The binder covers a patch of a START-like domain-containing protein from Bacteroidales, where short helices meet the edge of a β-sheet. This surface mixes exposed hydrophobic side chains, acidic groups and backbone available for hydrogen bonding. An 80-residue minibinder lies across it, making contact through two helices.

Target sequence: MNKKMLTIEYPIRNASISVLWNSVGTALGLSEWFADVVTVAGNEYTFAWDDNEQTAILIDKKPNSFIRFQWAEDMNATAFFEIKISKEAITRGITLVVTDFANPDEMDDLKLLWDKQINELKRKIGI

Starting binder: MSEEEIFEELVYRIYRIAMKMLLPVAKEVQDRLAASGIFNEETVEAVERIYRIVSSILRDLKNALMEEVREFFREERERQ

A model of the two together, with the target as the first chain:
């Protein structure tokens, strides 16, 4: 069963690119909204929640632009998740663009999860 | 739950406590740097590097303690 790509755009108001990057591109920042605990060893990120722990591999990152991970359990697949900061050429507006992968019957749940997580991010940075 | 599993769970819980204590300390350092006017990308990156180093040490300590627990019970089984 092949996972399908989901892309979600979150328009961001009242936050600079550097503030957003500090929240999405650092282990400390991610531990404020994405997971309860984030540890990093080399390119291996471990995210912990109450009674769960999952490891992801950092695939690539560019400061103030994007950070891309692959869950360790997805190593033999093309699935990844990515958080990208995008600035619209015409409006100059800032958007967080989330890309993730899920089985077709899990797509709605995944979107609801990201909606919840991005709302938590907004709350933590005061927007 | 076996005695071994109880001790492993305790080690994990102590680790989680240590990690949860680290987060507000790191944020306090960031906040104090910001209040003193030296909050910039370089200081944010420096705090992030220190956070990553300390958290990595705590995770390594947790793993080492887990191995010590497993060795202890392995030795106890061999004596019986």
């Amino acid at each position: 069963m092949n996972k399908k790509m989901l892309t979600i755009e979150y328009p961001i108001r009242n936050a600079s690119i550097s503030v957003l990057w500090n929240s999405v591109g650092t282990a400390l920042g991610l531990s404020e909204w994405f997971a309860d605990v984030v540890t990093v060893a080399g390119n291996e990120y471990t995210f912990a929640w109450d009674d769960n722990e999952q490891t992801a591999i950092l695939i690539d990152k560019k400061p103030n632009s994007f950070i891309r991970f692959q869950w360790a359990e997805d190593m033999n697949a093309t699935a990844f998740f990515e958080i990208k900061i995008s600035k619209e050429a015409i409006t100059r507006g800032i958007t967080l663009v989330v890309t993730d992968f899920a089985n077709p019957d899990e797509m709605d749940d995944l979107k609801l999860l990201w909606d919840k997580q991005i709302n938590e991010l907004k709350r933590k940075i005061g927007i | 739950m076996s005695e071994e599993e109880i001790f492993e769970e305790l080690v994990y819980r102590i680790y989680r406590i240590a990690m949860k204590m680290l987060l507000p300390v790191a944020k306090e350092v960031q906040d104090r740097l910001a209040a003193s006017g030296i909050f910039n990308e370089e200081t944010v990156e420096a705090v992030e590097r220190i956070y990553r180093i300390v958290s990595s040490i705590l995770r390594d300590l947790k793993n080492a303690l887990m191995e010590e627990v497993r060795e202890f019970f392995r030795e106890e089984r061999e004596r019986q």

Every complex described here is a computer model, and every binding outcome is a prediction rather than a measurement. Substitutions are always in the binder, and each variant is compared with the running best, initially the starting design.

## Variant 1: R16→F and Q30→V

R16→F with Q30→V decreases predicted affinity. In the starting design's first helix, R16 forms a salt bridge with target D36 and hydrogen-bonds to the backbone of target W49 and D50, while Q30 rests against target L28. Phenylalanine cannot supply those polar bonds, but the variant's pose is uncertain and either substitution could be responsible.

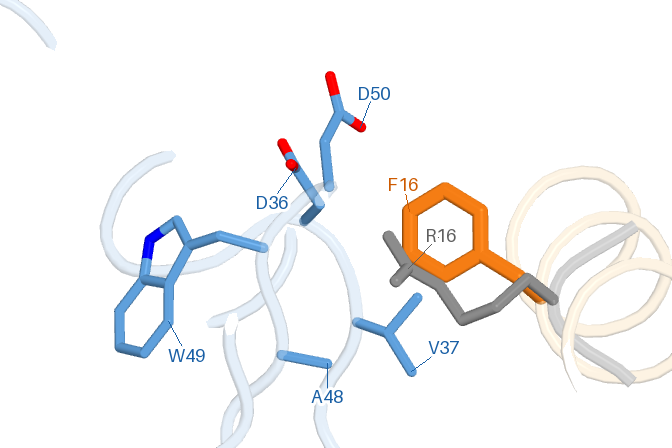
R16→F near target D36, W49 and D50, with the old side chain gray, the new one orange and target residues blue. Dashes in these pictures mark polar contacts in a single prediction; the discussion ignores those that don't recur across predictions.

## Variant 2: R59→H

Predicted affinity is essentially unchanged by R59→H, in the second helix. Arginine only grazes target T39 and T46. Histidine settles against target T39, but binder M19 loses its contact there, so gain and loss may cancel.

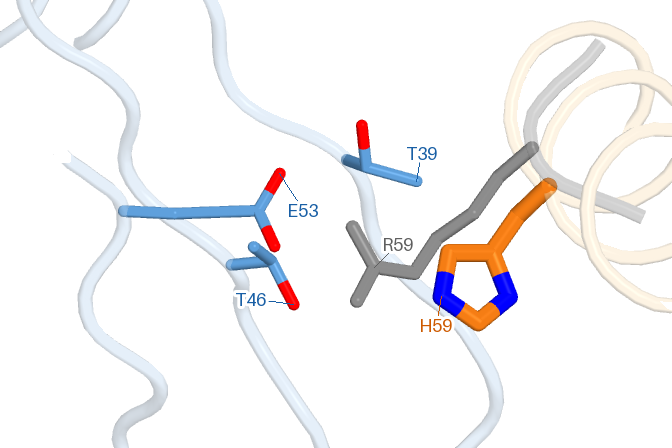
R59→H beside target T39, T46 and E53.

## Variant 3: E48→W

E48→W lowers predicted affinity. From the second helix, E48 lies against target T26 and A27 and hydrogen-bonds to the backbone of target A27 and L28. Tryptophan gives no reliable pose, perhaps because it replaces the hydrogen-bond-accepting carboxylate with a bulky ring.

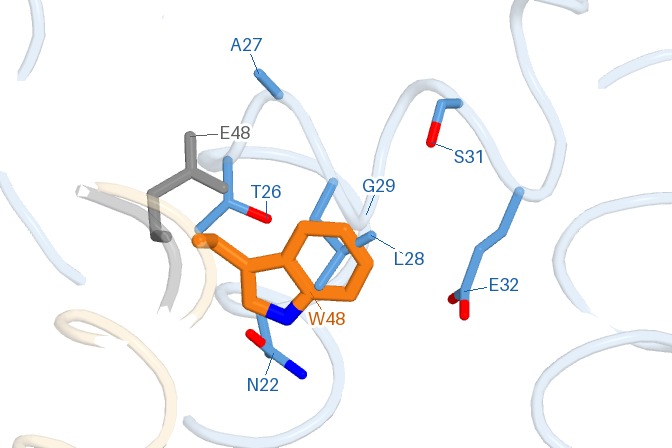
E48→W, overlaid on the earlier design's pose, near target T26, A27 and L28.

## Variant 4: E48→Y

With E48→Y, predicted affinity also decreases, and the binder's placement is unresolved. Tyrosine can hydrogen-bond, but its neutral hydroxyl on a long, rigid ring is probably a poor stand-in for the carboxylate.

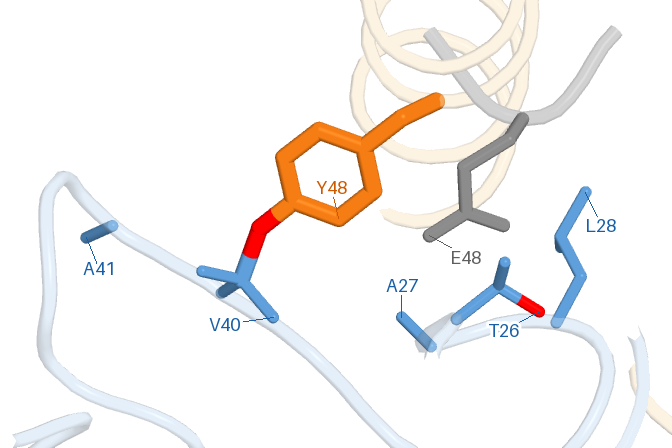
E48→Y near target T26, A27 and L28.

## Variant 5: M19→F and E41→R

Combining M19→F and E41→R leaves predicted affinity about level. M19, in the first helix, lies on target V37 and T39, while E41, in the second, skims target S18 and N64. The new pose is too uncertain to explain the result.

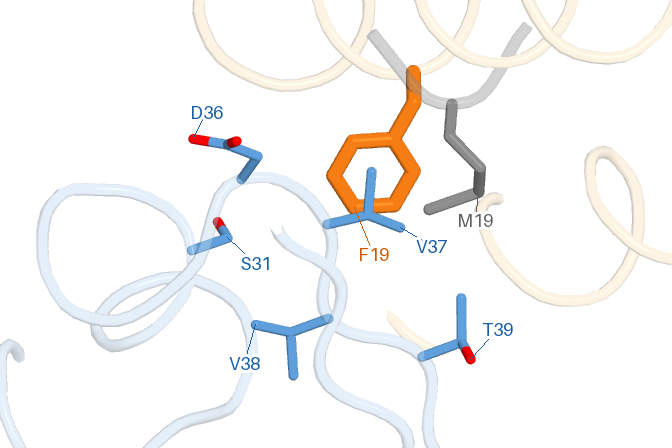
M19→F near target V37, V38 and T39.

## Variant 6: R59→L

R59→L makes little difference to predicted affinity. Leucine trades arginine's faint contacts for an equally faint one with target A41, and binder Q30 gains a hydrogen bond to target N22. Position 59 appears tolerant and peripheral.

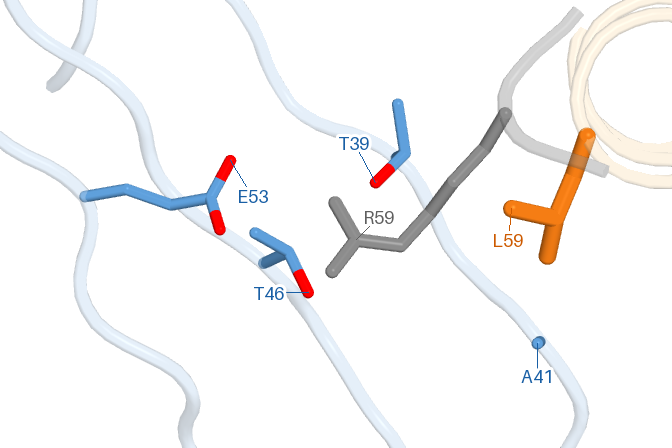
R59→L near target T39, A41 and T46.

## Variant 7: A26→V and V44→F

Predicted affinity holds steady with A26→V and V44→F. A26 in the first helix touches target L28, and V44 in the second hardly reaches target N22. Both side chains grow, but no dependable pose shows where the added bulk goes.

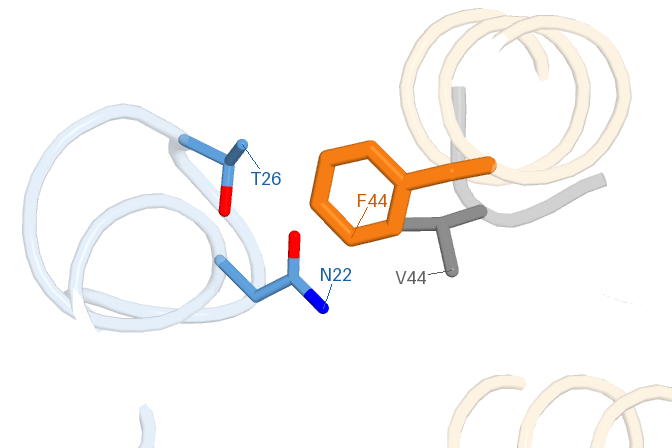
V44→F near target N22 and T26.

## Variant 8: E48→L

E48→L decreases predicted affinity and leaves the pose uncertain. Leucine is close to glutamate in size but cannot hydrogen-bond to the backbone of target A27 and L28, suggesting that the losses at position 48 involve chemistry as well as bulk.

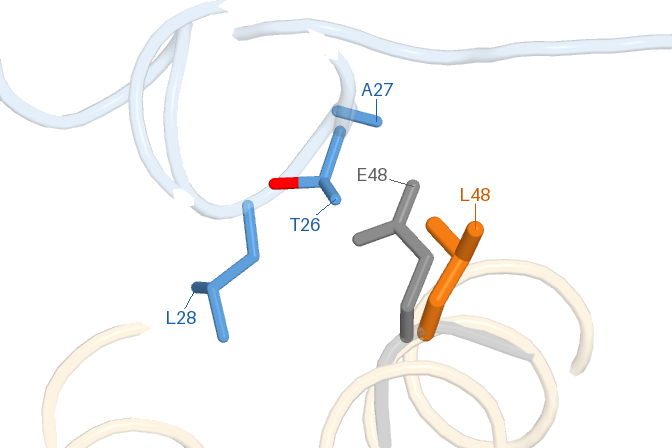
E48→L, overlaid on the earlier design's pose, beside target T26, A27 and L28.

## Variant 9: L23→H and E48→V

Together, L23→H and E48→V reduce predicted affinity. L23, in the first helix, originally rests on target S31, and the variant has no trustworthy pose. Losing the carboxylate at position 48 could account for the drop, leaving histidine's effect unknown.

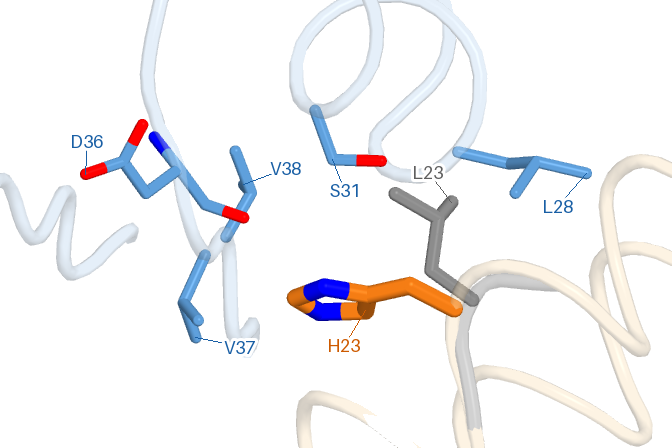
L23→H, overlaid on the earlier design's pose, near target L28, S31 and D36.

## Variant 10: S2→T

S2→T has no appreciable effect on predicted affinity. Neither residue makes a lasting contact with the target from this loop at the binder's N-terminus.

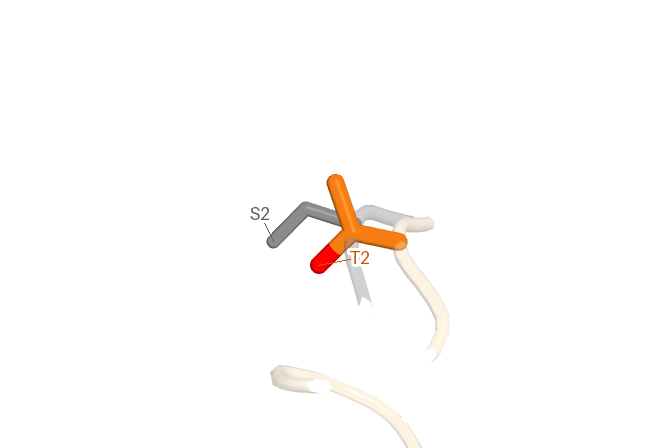
S2→T, with no target residue close enough to draw.

## Variant 11: L23→F and A26→R

Predicted affinity falls with L23→F and A26→R. The original residues lie against target S31 and L28, respectively. Larger side chains might crowd this helical surface, but without a clear pose the cause remains open.

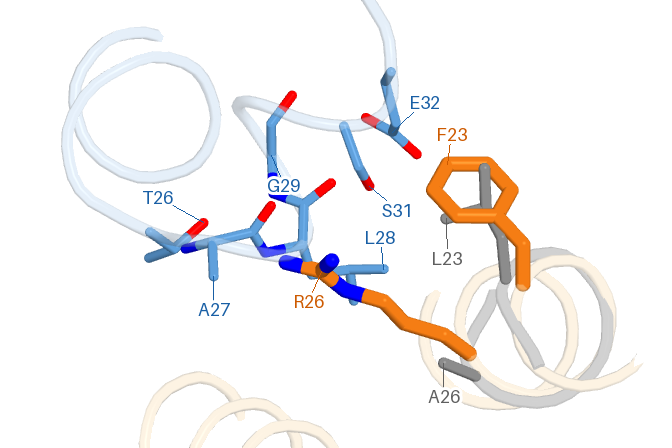
L23→F and A26→R, overlaid on the earlier design's pose, near target L28, S31 and E32.

## Variant 12: V44→I and R52→Q

V44→I with R52→Q increases predicted affinity, making this the running best. Isoleucine packs against target S18 and N22, where valine only brushed N22. Glutamine, also in the second helix, keeps arginine's contact with target V40 while removing a positive charge near target K61. Elsewhere, binder F39 gains packing on target S18 and V19, and binder Q30 hydrogen-bonds to target N22. Better packing and less repulsion are both plausible contributors.

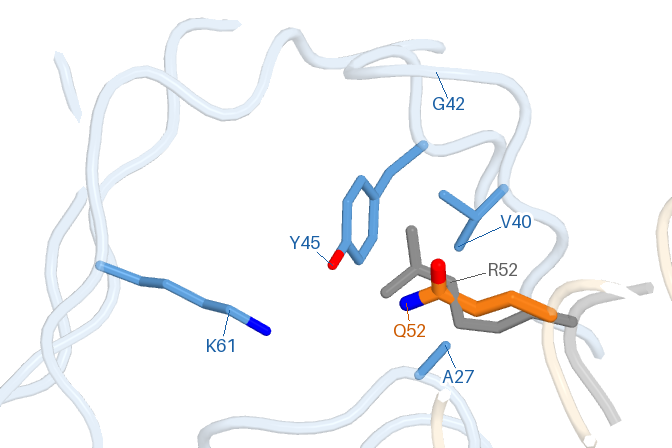
R52→Q near target V40 and K61.

## Variant 13: R16→I and S55→Y

R16→I and S55→Y together cause a large decrease in predicted affinity. Isoleucine cannot keep arginine's salt bridge to target D36 or its bond to the backbone of target W49. In the second helix, tyrosine adds bulk where serine fits against target T39. Either could be damaging, and no reliable pose emerges.

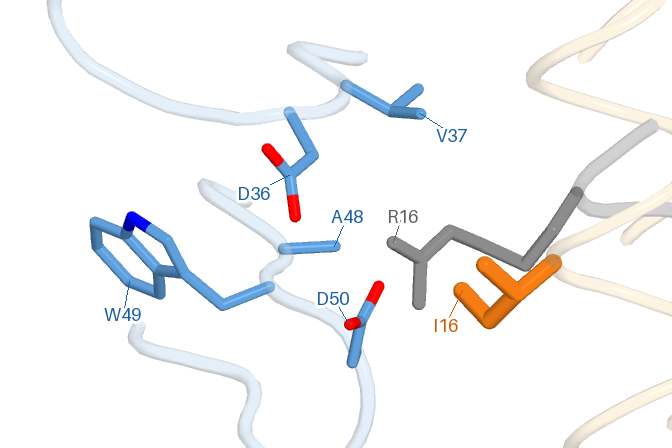
R16→I near target D36, V37 and W49.

## Variant 14: Q30→E and S55→A

Predicted affinity decreases with Q30→E and S55→A. Glutamate retains the hydrogen bond to target N22 but brings negative charge toward an already acidic surface. Alanine lacks serine's hydroxyl and nearly loses contact with target T39. Their effects cannot be separated.

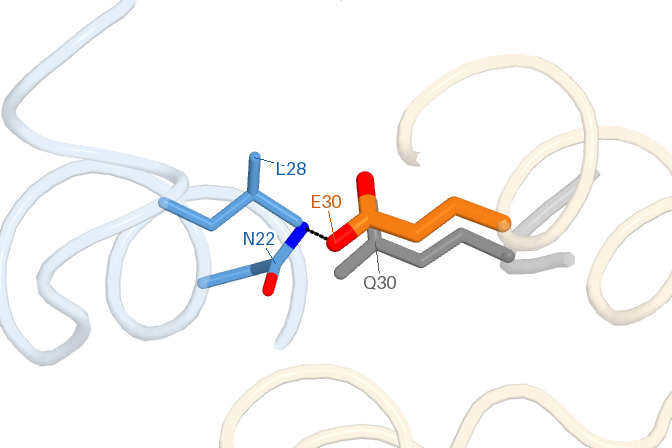
Q30→E beside target N22 and L28.

## Variant 15: L23→R

L23→R raises predicted affinity and is carried forward. In the running best, leucine scarcely meets target L28 and S31. Arginine extends along target L28, S31 and E32 and hydrogen-bonds to the backbone of target S31 and D36, while binder K27 gains contact with target L28. A long, positive side chain seems well suited to reaching backbone carbonyls among acidic neighbors.

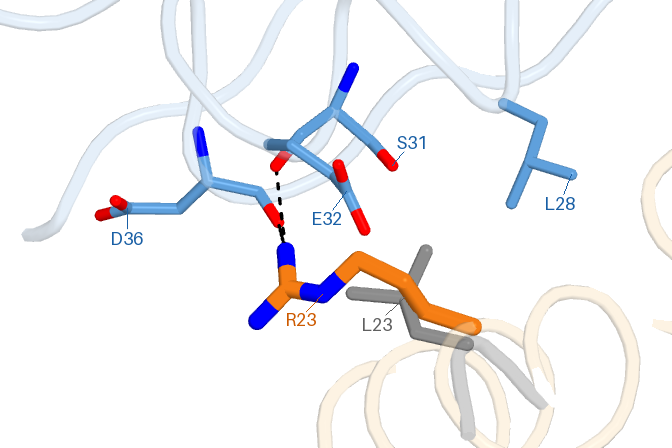
L23→R among target L28, S31, E32 and D36.

## Variant 16: A26→L

Predicted affinity increases with A26→L, which joins the running best. Both residues touch target L28, but leucine probably buries more of that exposed hydrophobic side chain. The gain comes even though binder S55 loses contact with target T39.

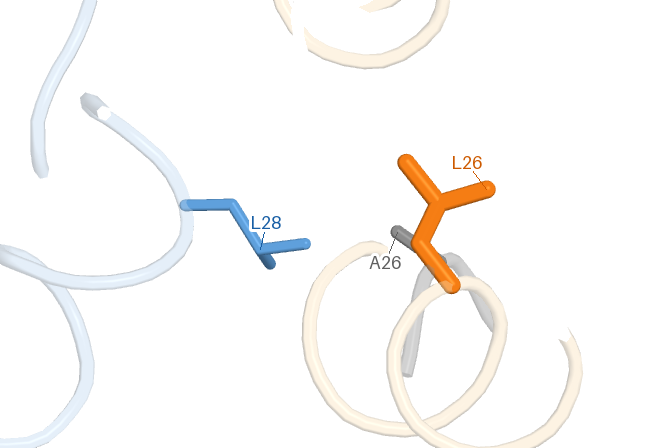
A26→L against target L28.

## Variant 17: E45→D

E45→D leaves predicted affinity much the same. Glutamate in the second helix forms a salt bridge with target K61, whereas the shorter aspartate makes no steady contact. The bridge apparently contributes little, as is common for exposed charge pairs.

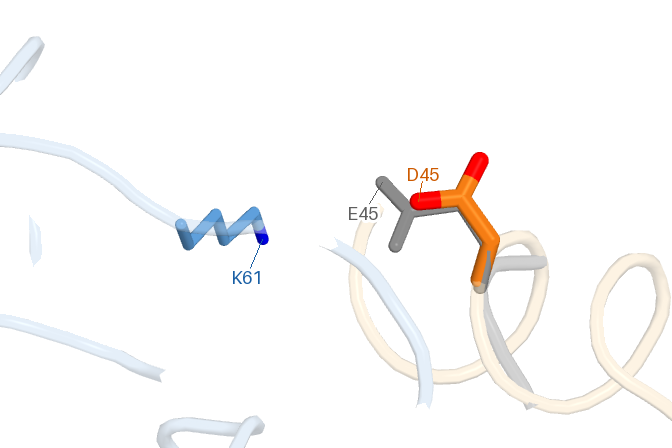
E45→D near target K61.

## Variant 18: R23→H and Q52→F

With R23→H and Q52→F, predicted affinity decreases sharply. Histidine still touches target L28 and S31 and hydrogen-bonds to the latter, but loses arginine's backbone bonds and its contact with target E32. Binder K27 also leaves target E32, while binder R59 gains a backbone bond to target V40. Phenylalanine, like glutamine, lies on target V40. Losing arginine's network is a likely cause, though phenylalanine may contribute.

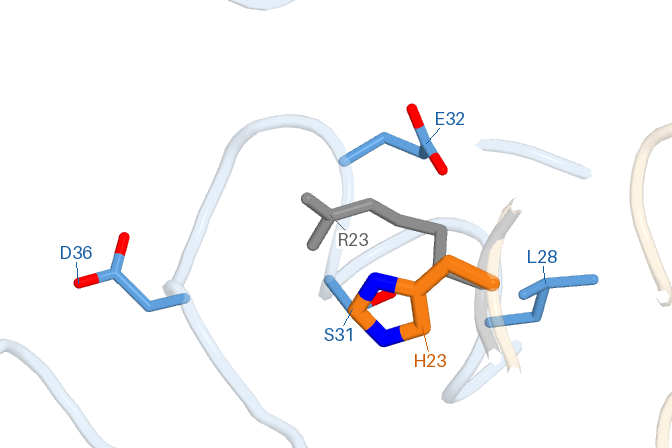
R23→H among target L28, S31, E32 and D36.

## Variant 19: E41→L and E48→D

Pairing E41→L with E48→D increases predicted affinity, and both are kept. Leucine gives up a hydrogen bond to target N64 but stays against target P63, a natural hydrophobic partner. Aspartate preserves glutamate's packing and its bonds to the backbone of target A27 and L28, with a shorter, less flexible side chain. Binder S55 regains contact with target T39 and hydrogen-bonds to the backbone of target V40. Neither substitution can be credited alone.

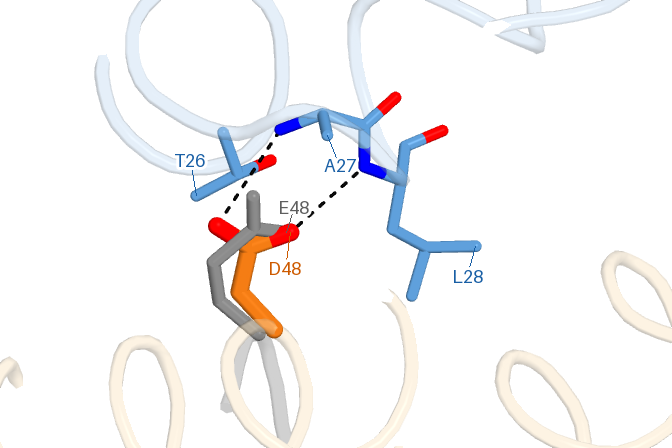
E48→D beside target T26, A27 and L28.

## What the predictions favor

Variant 19 is the best design overall, carrying L23→R, A26→L, E41→L, V44→I, E48→D and R52→Q. Its interface is confidently modeled, and its predicted affinity is far above that of the starting design.

Final binder: MSEEEIFEELVYRIYRIAMKMLRPVLKEVQDRLAASGIFNLETIEAVDRIYQIVSSILRDLKNALMEEVREFFREERERQ

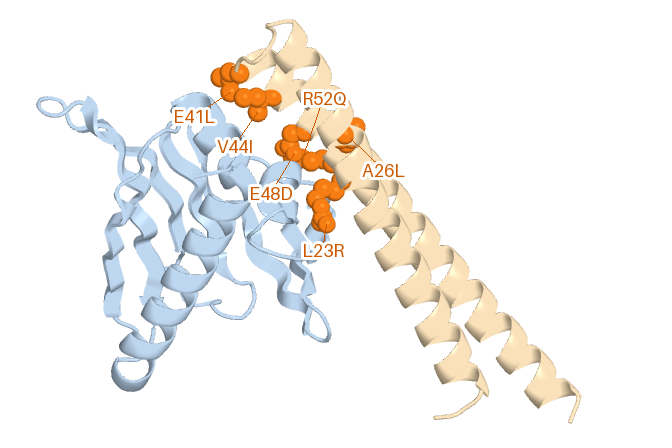
The final complex, with the target pale blue, the binder pale orange and side chains that differ from the start shown as orange spheres.

The predictions favor a carboxylate at binder position 48, where it likely caps the backbone amides of target A27 and L28 at the start of a helix. They favor arginine at binder position 23, reaching the backbone of target S31 and D36, and leucine at position 26, covering target L28. Binder R16, paired with target D36, also looks worth keeping, although it is never replaced alone.

Around this core, evidence from paired substitutions supports aliphatic side chains at binder positions 41 and 44, facing target P63 and N22. It also supports neutral polar ones at positions 30, 52 and 55, facing target N22, V40 and T39. Binder positions 2, 45 and 59 tolerate the changes tried.

The clearest thing to avoid is an aromatic or aliphatic residue at binder position 48. Hydrophobic residues at 16, rings at 23 and replacements for serine at 55 also accompany losses in predicted affinity, though only in combination with other substitutions.